Swaps in a minibinder against ribosomal protein uL24

A lone phenylalanine, set in a loop rich in lysine and arginine, marked this site on large ribosomal subunit protein uL24 from Chlamydiia. The binder was a helical protein of 84 residues. All structures and effects on binding here were a prediction model's estimates, and none was measured.

Target sequence: MNIKSIKRKRHFQADGSKKVRKGDEVMAISGNFNGEIGKVLSVDGPKVVVQGINLRTKHVKRSQLNSQGSMVKHEMPIHVSNVRVCVNGKPVKLKTRVNDKGDRELYFMDGETAVFYRKK

Starting binder: SRLEEIIEELERIQDLMPDFLDYLWEDAMDIAVDMKKGGDSRDIRRDIRRLMRLIEREERRQSHEYQEQLRMLKRILRKLMRLV

In silico complex, binder last:
């Protein structure tokens, strides 16, 4: 079995952004979280979970061991189209190019200067 | 080369793709890069056909707004198919 062929087929059929991954710094660009910045904790298809963004409160029910109960916050997924990758706290538009070796790279424009972001 | 010209064309139209269609553009670029790296022609033809079907599905979902971008991608895929 050709692992490259299988991996490419699964990637090929997935909906969603191929430019955002775990560990990227992103800014929310819409909704109640507009302007909030956080680190991508996970990516699942077109959805991302961003540290500190889109928090929902869950109630931990009371018990003999926890007579007061507690409130636990969890980051909920947001659509990747509602975030933009950040560099030094500023949102950038990542673009794909092919380098001299034939490999794909992500970059962004700072004025007229193309700035390397990462290899894909 | 002819393939490098197609890759440059893909790079030029990248900014025209709305975020929700970007995955189609990325798949087209993936195919072109695979061709440049000497990928298996049967796999590449299969991938082009599948991507064409995805684009045609998206054409049916969109009433009119992004039809030109989708046509650009289809033209590029037809160019790639001729080179396989």
């Amino acid at each position: 079995m050709n692992i490259k062929s299988i991996k490419r087929k699964r990637h090929f059929q997935a909906d969603g952004s191929k430019k955002v991954r775990k560990g990227d710094e992103v800014m929310a660009i819409s909704g109640n979280f507009n302007g909030e910045i956080g680190k991508v904790l996970s990516v699942d298809g077109p959805k991302v979970v961003v540290q500190g963004i889109n928090l929902r409160t869950k109630h931990v029910k009371r018990s003999q061991l926890n007579s007061q109960g507690s409130m636990v916050k969890h980051e909920m997924p947001i659509h990747v189209s509602n975030v933009r990758v950040c560099v030094n706290g500023k949102p950038v538009k990542l673009k794909t190019r092919v380098n001299d070796k034939g490999d794909r790279e992500l970059y962004f424009m700072d004025g007229e200067t193309a700035v390397f972001y990462r290899k894909k | 080369s002819r393939l490098e010209e197609i890759i440059e064309e893909l790079e030029r139209i990248q900014d025209l793709m709305p975020d929700f269609l970007d995955y189609l553009w990325e798949d087209a670029m993936d195919i072109a890069v695979d061709m440049k790296k000497g990928g298996d022609s049967r796999d590449i033809r299969r991938d082009i056909r599948r991507l064409m079907r995805l684009i045609e599905r998206e054409e049916r979902r969109q009433s009119h707004e992004y039809q030109e971008q989708l046509r650009m991608l289809k033209r590029i895929l037809r160019k790639l198919m001729r080179l396989v």

At the start, binder helix 1 lay along the target strand K95 to V98, helix 2 offered acids to target K18, K19 and R104, and helix 3 covered the phenylalanine, F12. Each mutant was built on, and compared with, the best design so far, called the incumbent.

Mutant 1. M17L/K36D changed a binder loop residue that grazed target K93 and a helix 2 lysine that grazed target G102. The modelled interaction became much weaker. No reliable pose emerged, which such marginal contacts did not explain.

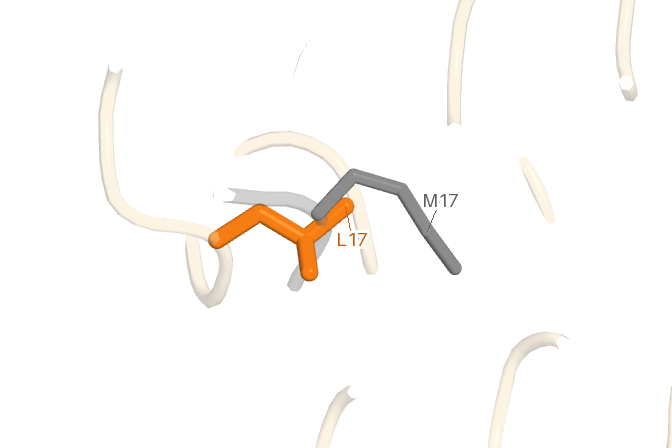
M17L, with no target residue near enough to draw; close-ups show old side chains in gray, new ones in orange and target residues in blue. Only one of the repeated predictions is pictured each time, with dashes for its possible hydrogen bonds; the description keeps to bonds found in a majority of the models.

Mutant 2. M17F/M29F replaced the same loop methionine and one in helix 2 that rested on target V98. The predicted interaction strengthened, making this the incumbent. Binder F29 spread across target T96, R97, V98 and R104, while F17 still only brushed target K93. A broad ring covering the strand was the likelier cause, though neither swap was tried alone.

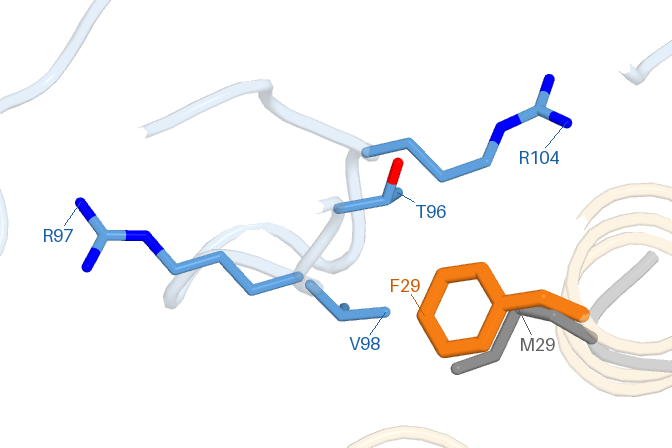
M29F with target T96, R97, V98 and R104.

Mutant 3. Q14N/D27P shortened a helix 1 glutamine that hydrogen-bonded to target K19 and the T96 backbone, and replaced a helix 2 aspartate lying against target F12. The result was a far weaker modelled interaction. The binder found no dependable placement; asparagine may have lacked reach, and proline may have disrupted the helix.

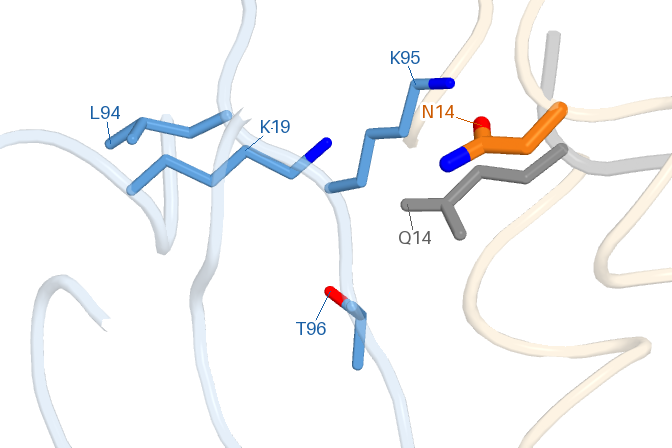
Q14N with target K19, L94, K95 and T96.

Mutant 4. D19L/D22N removed helix 2 acids that paired with target R84 and K93, and with target K19, respectively. Predicted binding fell sharply. Binder L19 packed on target K19 and V80, and N22 hydrogen-bonded to target S17 and K19, but neutral contacts apparently could not replace the salt bridges.

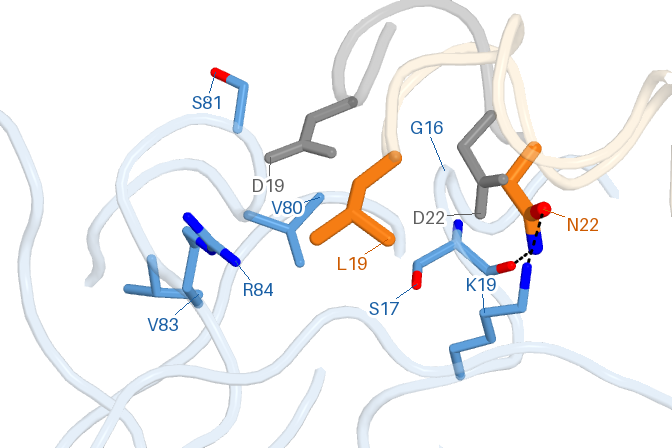
D19L/D22N with target residues including S17, K19, V80 and R84.

Mutant 5. Y23G/G39A exchanged a helix 2 tyrosine that skimmed target Q13 and a loop glycine with no lasting contact. The modelled interaction grew much stronger, and both swaps were kept. Binder G23 and F20 made backbone hydrogen bonds with target G16, as did binder D19 with target S17, while A39 stayed clear. Removing the ring probably let the target loop settle against the helix.

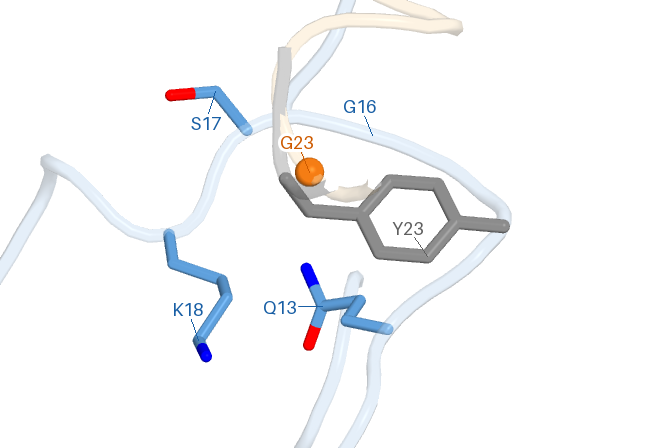
Y23G with target Q13, G16, S17 and K18.

Mutant 6. Q14M/I31V altered the glutamine bonded to the target T96 backbone and a helix 2 isoleucine packed on target R10 and F12. The computed interaction weakened greatly. No trustworthy pose remained. Methionine lacked the amide needed for that bond, and valine may have covered F12 less well.

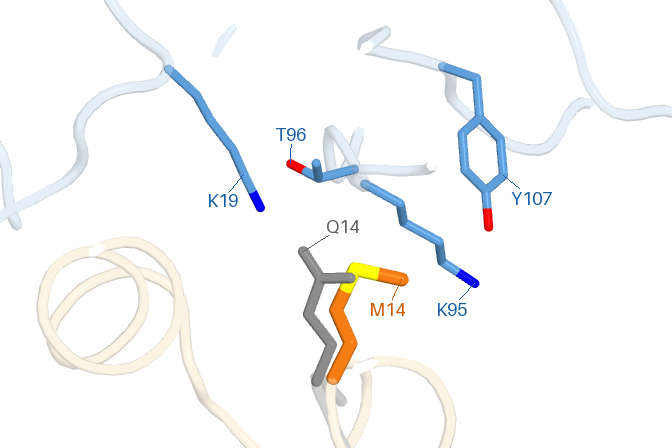
Q14M with target K19, K95, T96 and Y107.

Mutant 7. Q14N/R50W shortened that glutamine again and replaced a helix 3 arginine that bonded to the target R10 backbone and lay on F12. This gave a much weaker predicted interaction. Binder N14 merely skimmed the strand, and W50 kept only the packing on target F12. Either lost hydrogen bond could have been responsible.

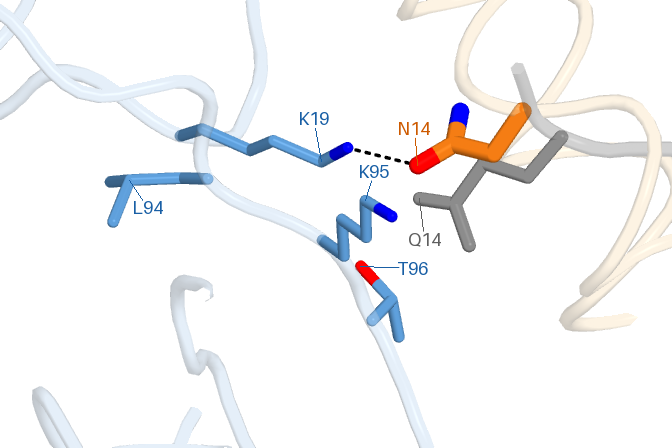
Q14N with target K19, L94, K95 and T96.

Mutant 8. D30Y/L54I changed a helix 2 acid paired with target K18 and R104, and a helix 3 leucine resting on target F12 and A14. Modelled binding dropped steeply. The complex had no convincing pose, perhaps because a bulky neutral ring suited the basic patch poorly, or because isoleucine fitted the loop less well.

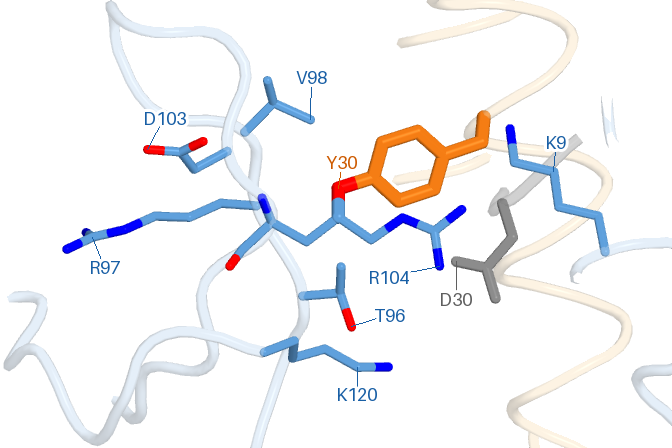
D30Y with target residues including T96, R104 and K120.

Mutant 9. E26H/R50W repeated the arginine swap and replaced a helix 2 glutamate that bridged target K19 and K120 and hydrogen-bonded to T96. The interaction came out far weaker in the model. Binder H26 bonded to target K120 without the salt bridges, W50 packed on target R10 and F12, and several bonds to target G16 and S17 vanished. Lost charge pairing plausibly contributed.

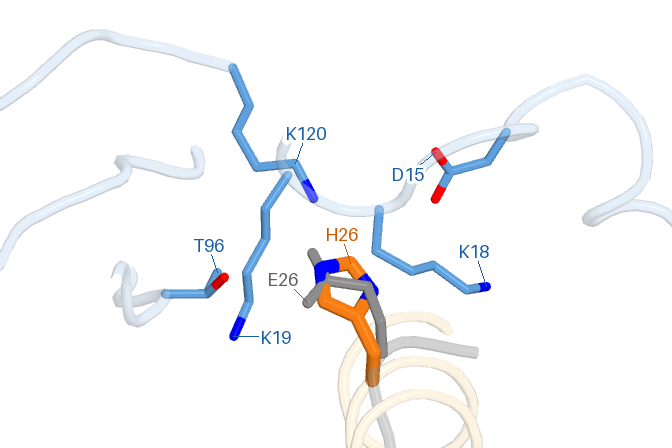
E26H with target K18, K19, T96 and K120.

Mutant 10. D43N/R46H involved helix 3 residues with no persistent target contact. The modelled interaction was essentially unchanged, so the incumbent stayed. Binder N43 just reached target S5 and K7, and H46 made no steady contact, suggesting a tolerant edge of the interface.

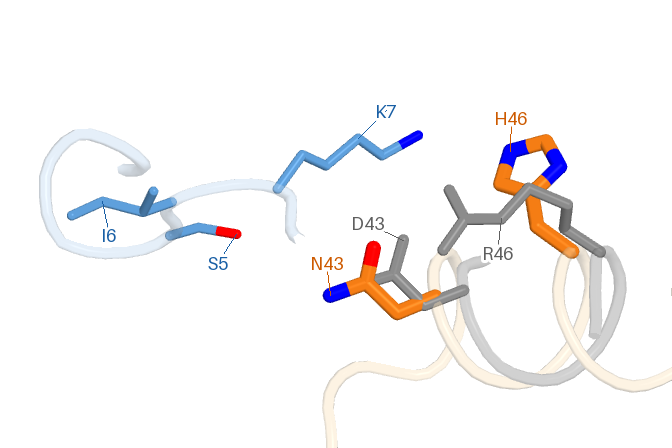
D43N/R46H with target S5, I6 and K7.

Mutant 11. G23A/E58R added a methyl to the glycine bonded to target G16 and reversed the charge of a helix 3 glutamate that grazed target A14. A stronger predicted interaction made this the incumbent. Binder A23 kept the backbone bond and packed on target Q13 and K18. Binder R58 bonded to the target A14 backbone and paired with target D15. Both the snugger fit and the matched charge may have helped.

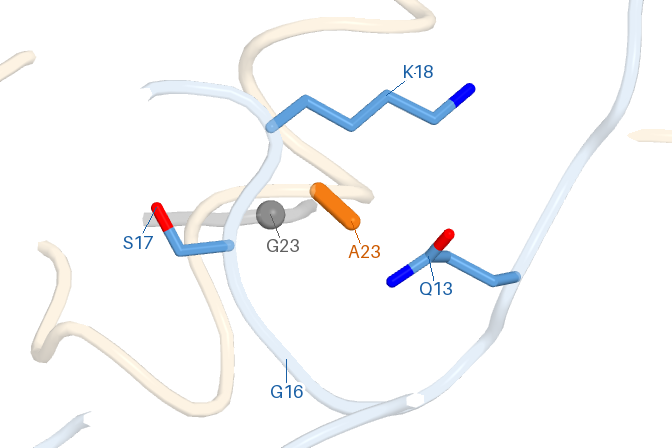
G23A with target Q13, G16, S17 and K18.

Mutant 12. D22A/I31L trimmed the aspartate that bonded to target S17, K18 and K19, and reshaped the isoleucine on target R10 and F12. The modelled interaction weakened. Binder L31 held the same contacts, whereas A22 kept only the backbone bond to target G16 and packing on S17, pointing to the missing carboxylate.

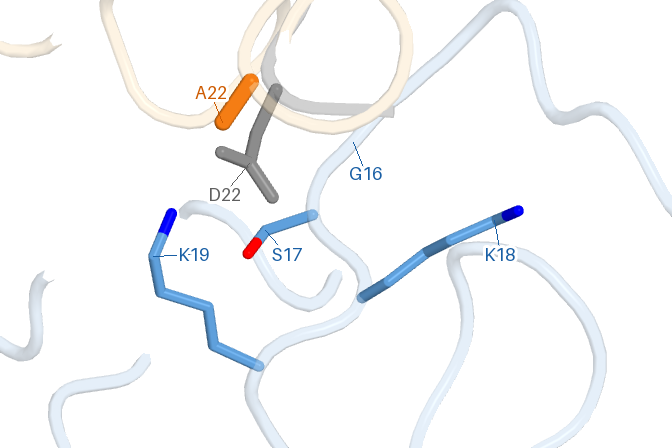
D22A with target G16, S17, K18 and K19.

Mutant 13. D27K/L51N changed an acid paired with target K18 and a helix 3 leucine, both of which lay on target F12. Computed binding was much weaker. The binder shifted, its K27 lost the salt bridge, and its N51 hardly reached the ring. Like charges and a polar group in place of a greasy one were both likely costs.

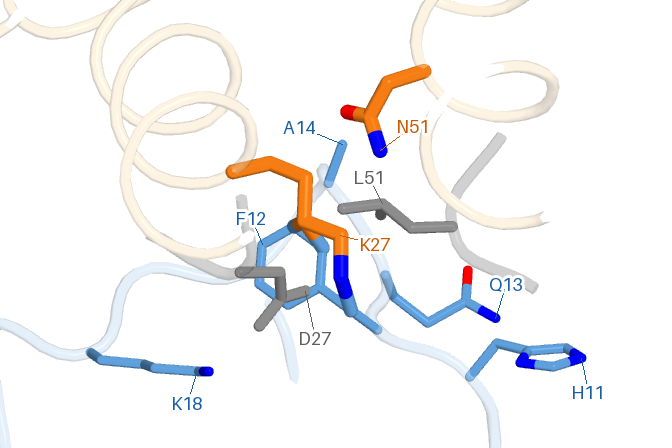
D27K/L51N with target residues including F12 and K18.

Mutant 14. D19R/R58E reversed the charges of an aspartate against target V80 and S81 and the arginine paired with target D15. The prediction was a weaker interaction. Binder R19 bonded to the target S81 backbone but sat close to target R84, and E58 only brushed target A14. Repulsion and the lost salt bridge could each have mattered.

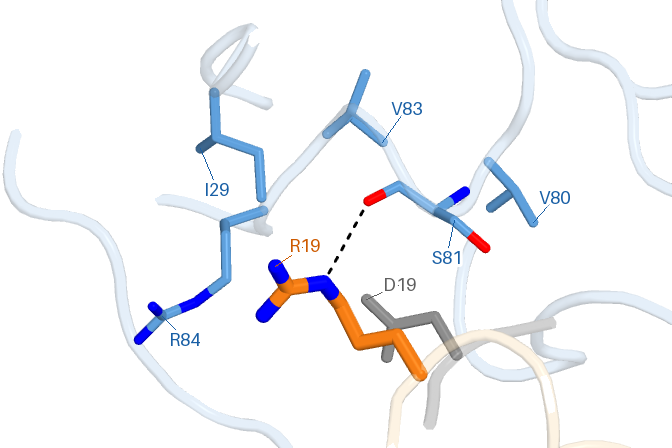
D19R with target residues including V80, S81 and R84.

Mutant 15. F20M/L21E replaced a helix 2 phenylalanine that packed on target H79 and shared a backbone bond with G16, plus a leucine grazing target A14 and G16. Modelled binding declined. Binder M20 lay instead on target S17, V20 and V80, and E21 on target S81, suggesting a less favorable seating of this end of the helix.

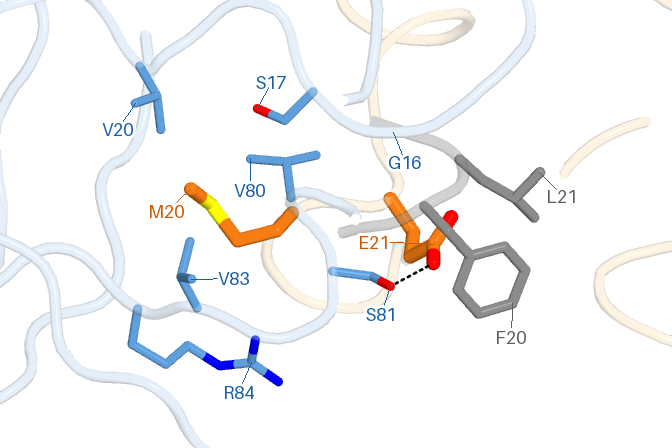
F20M/L21E, with the old binder laid onto the new pose, among target residues including S17, V20, V80 and S81.

Mutant 16. Q14E/R50M changed the glutamine bonded to target K19 and T96 and the arginine lying on target F12. The predicted interaction was far weaker. Binder E14 kept the T96 bond and formed a salt bridge with target K19, and M50 still covered the ring. These local contacts did not account for the drop.

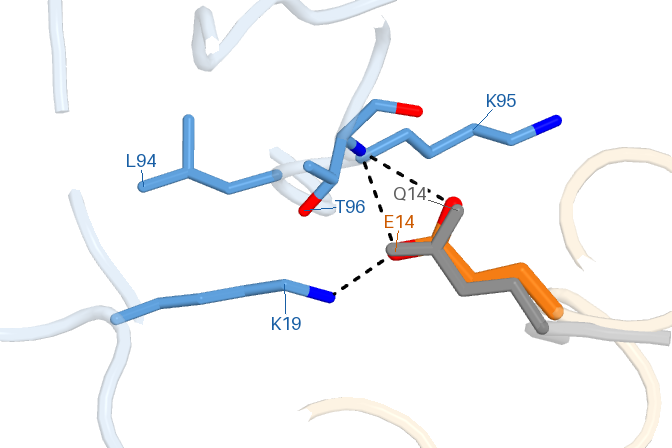
Q14E with target K19, L94, K95 and T96.

Mutant 17. A23Y/R61K restored tyrosine at the alanine nestled against target Q13, G16 and K18, and replaced a helix 3 arginine paired with target D15. The modelled interaction weakened considerably. Binder Y23 made new contacts along the loop, but it and F20 lost their backbone bonds to target G16, and K61 made no lasting contact. Crowding fitted the earlier results at position 23, though the lost salt bridge may have shared the blame.

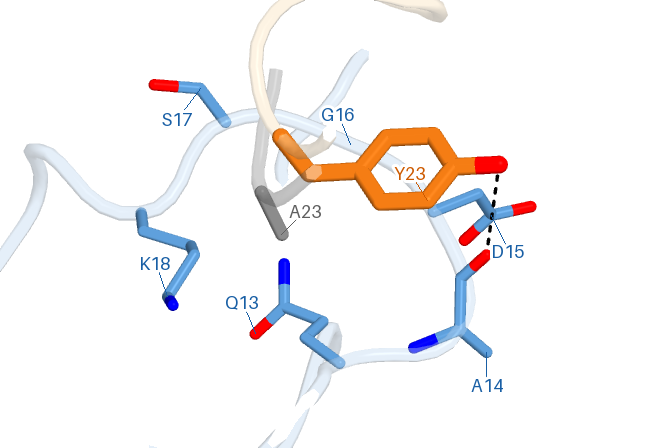
A23Y with target residues Q13 to K18.

The best design was mutant 11, which carried M17F/Y23A/M29F/G39A/E58R. Its modelled interaction was far stronger than the start's, with a confidently predicted interface.

Final binder: SRLEEIIEELERIQDLFPDFLDALWEDAFDIAVDMKKGADSRDIRRDIRRLMRLIERRERRQSHEYQEQLRMLKRILRKLMRLV

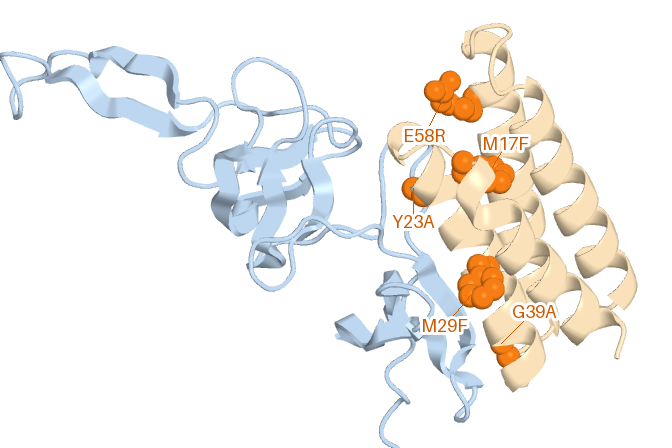
The final complex, with the target pale blue, the binder pale orange and side chains that differ from the start as orange spheres.

Because swaps came in pairs, what this target wanted at any single position remained an inference. The predictions favored a small residue at binder position 23, letting helix 2 meet the backbone of target G16, with F20 against target H79. They favored an aromatic ring at 29 over the target strand, glutamine at 14 bonded to the target T96 backbone, and binder I31, R50, L51 and L54 around target F12. The preferred charges followed the local surface: acids at binder 19, 22, 26, 27 and 30 facing the target's lysines and arginines, but arginines at 58 and 61 facing target D15. The predictions argued against bulk at 23, proline within helix 2, polar replacement of L51, and neutralizing or reversing those charges.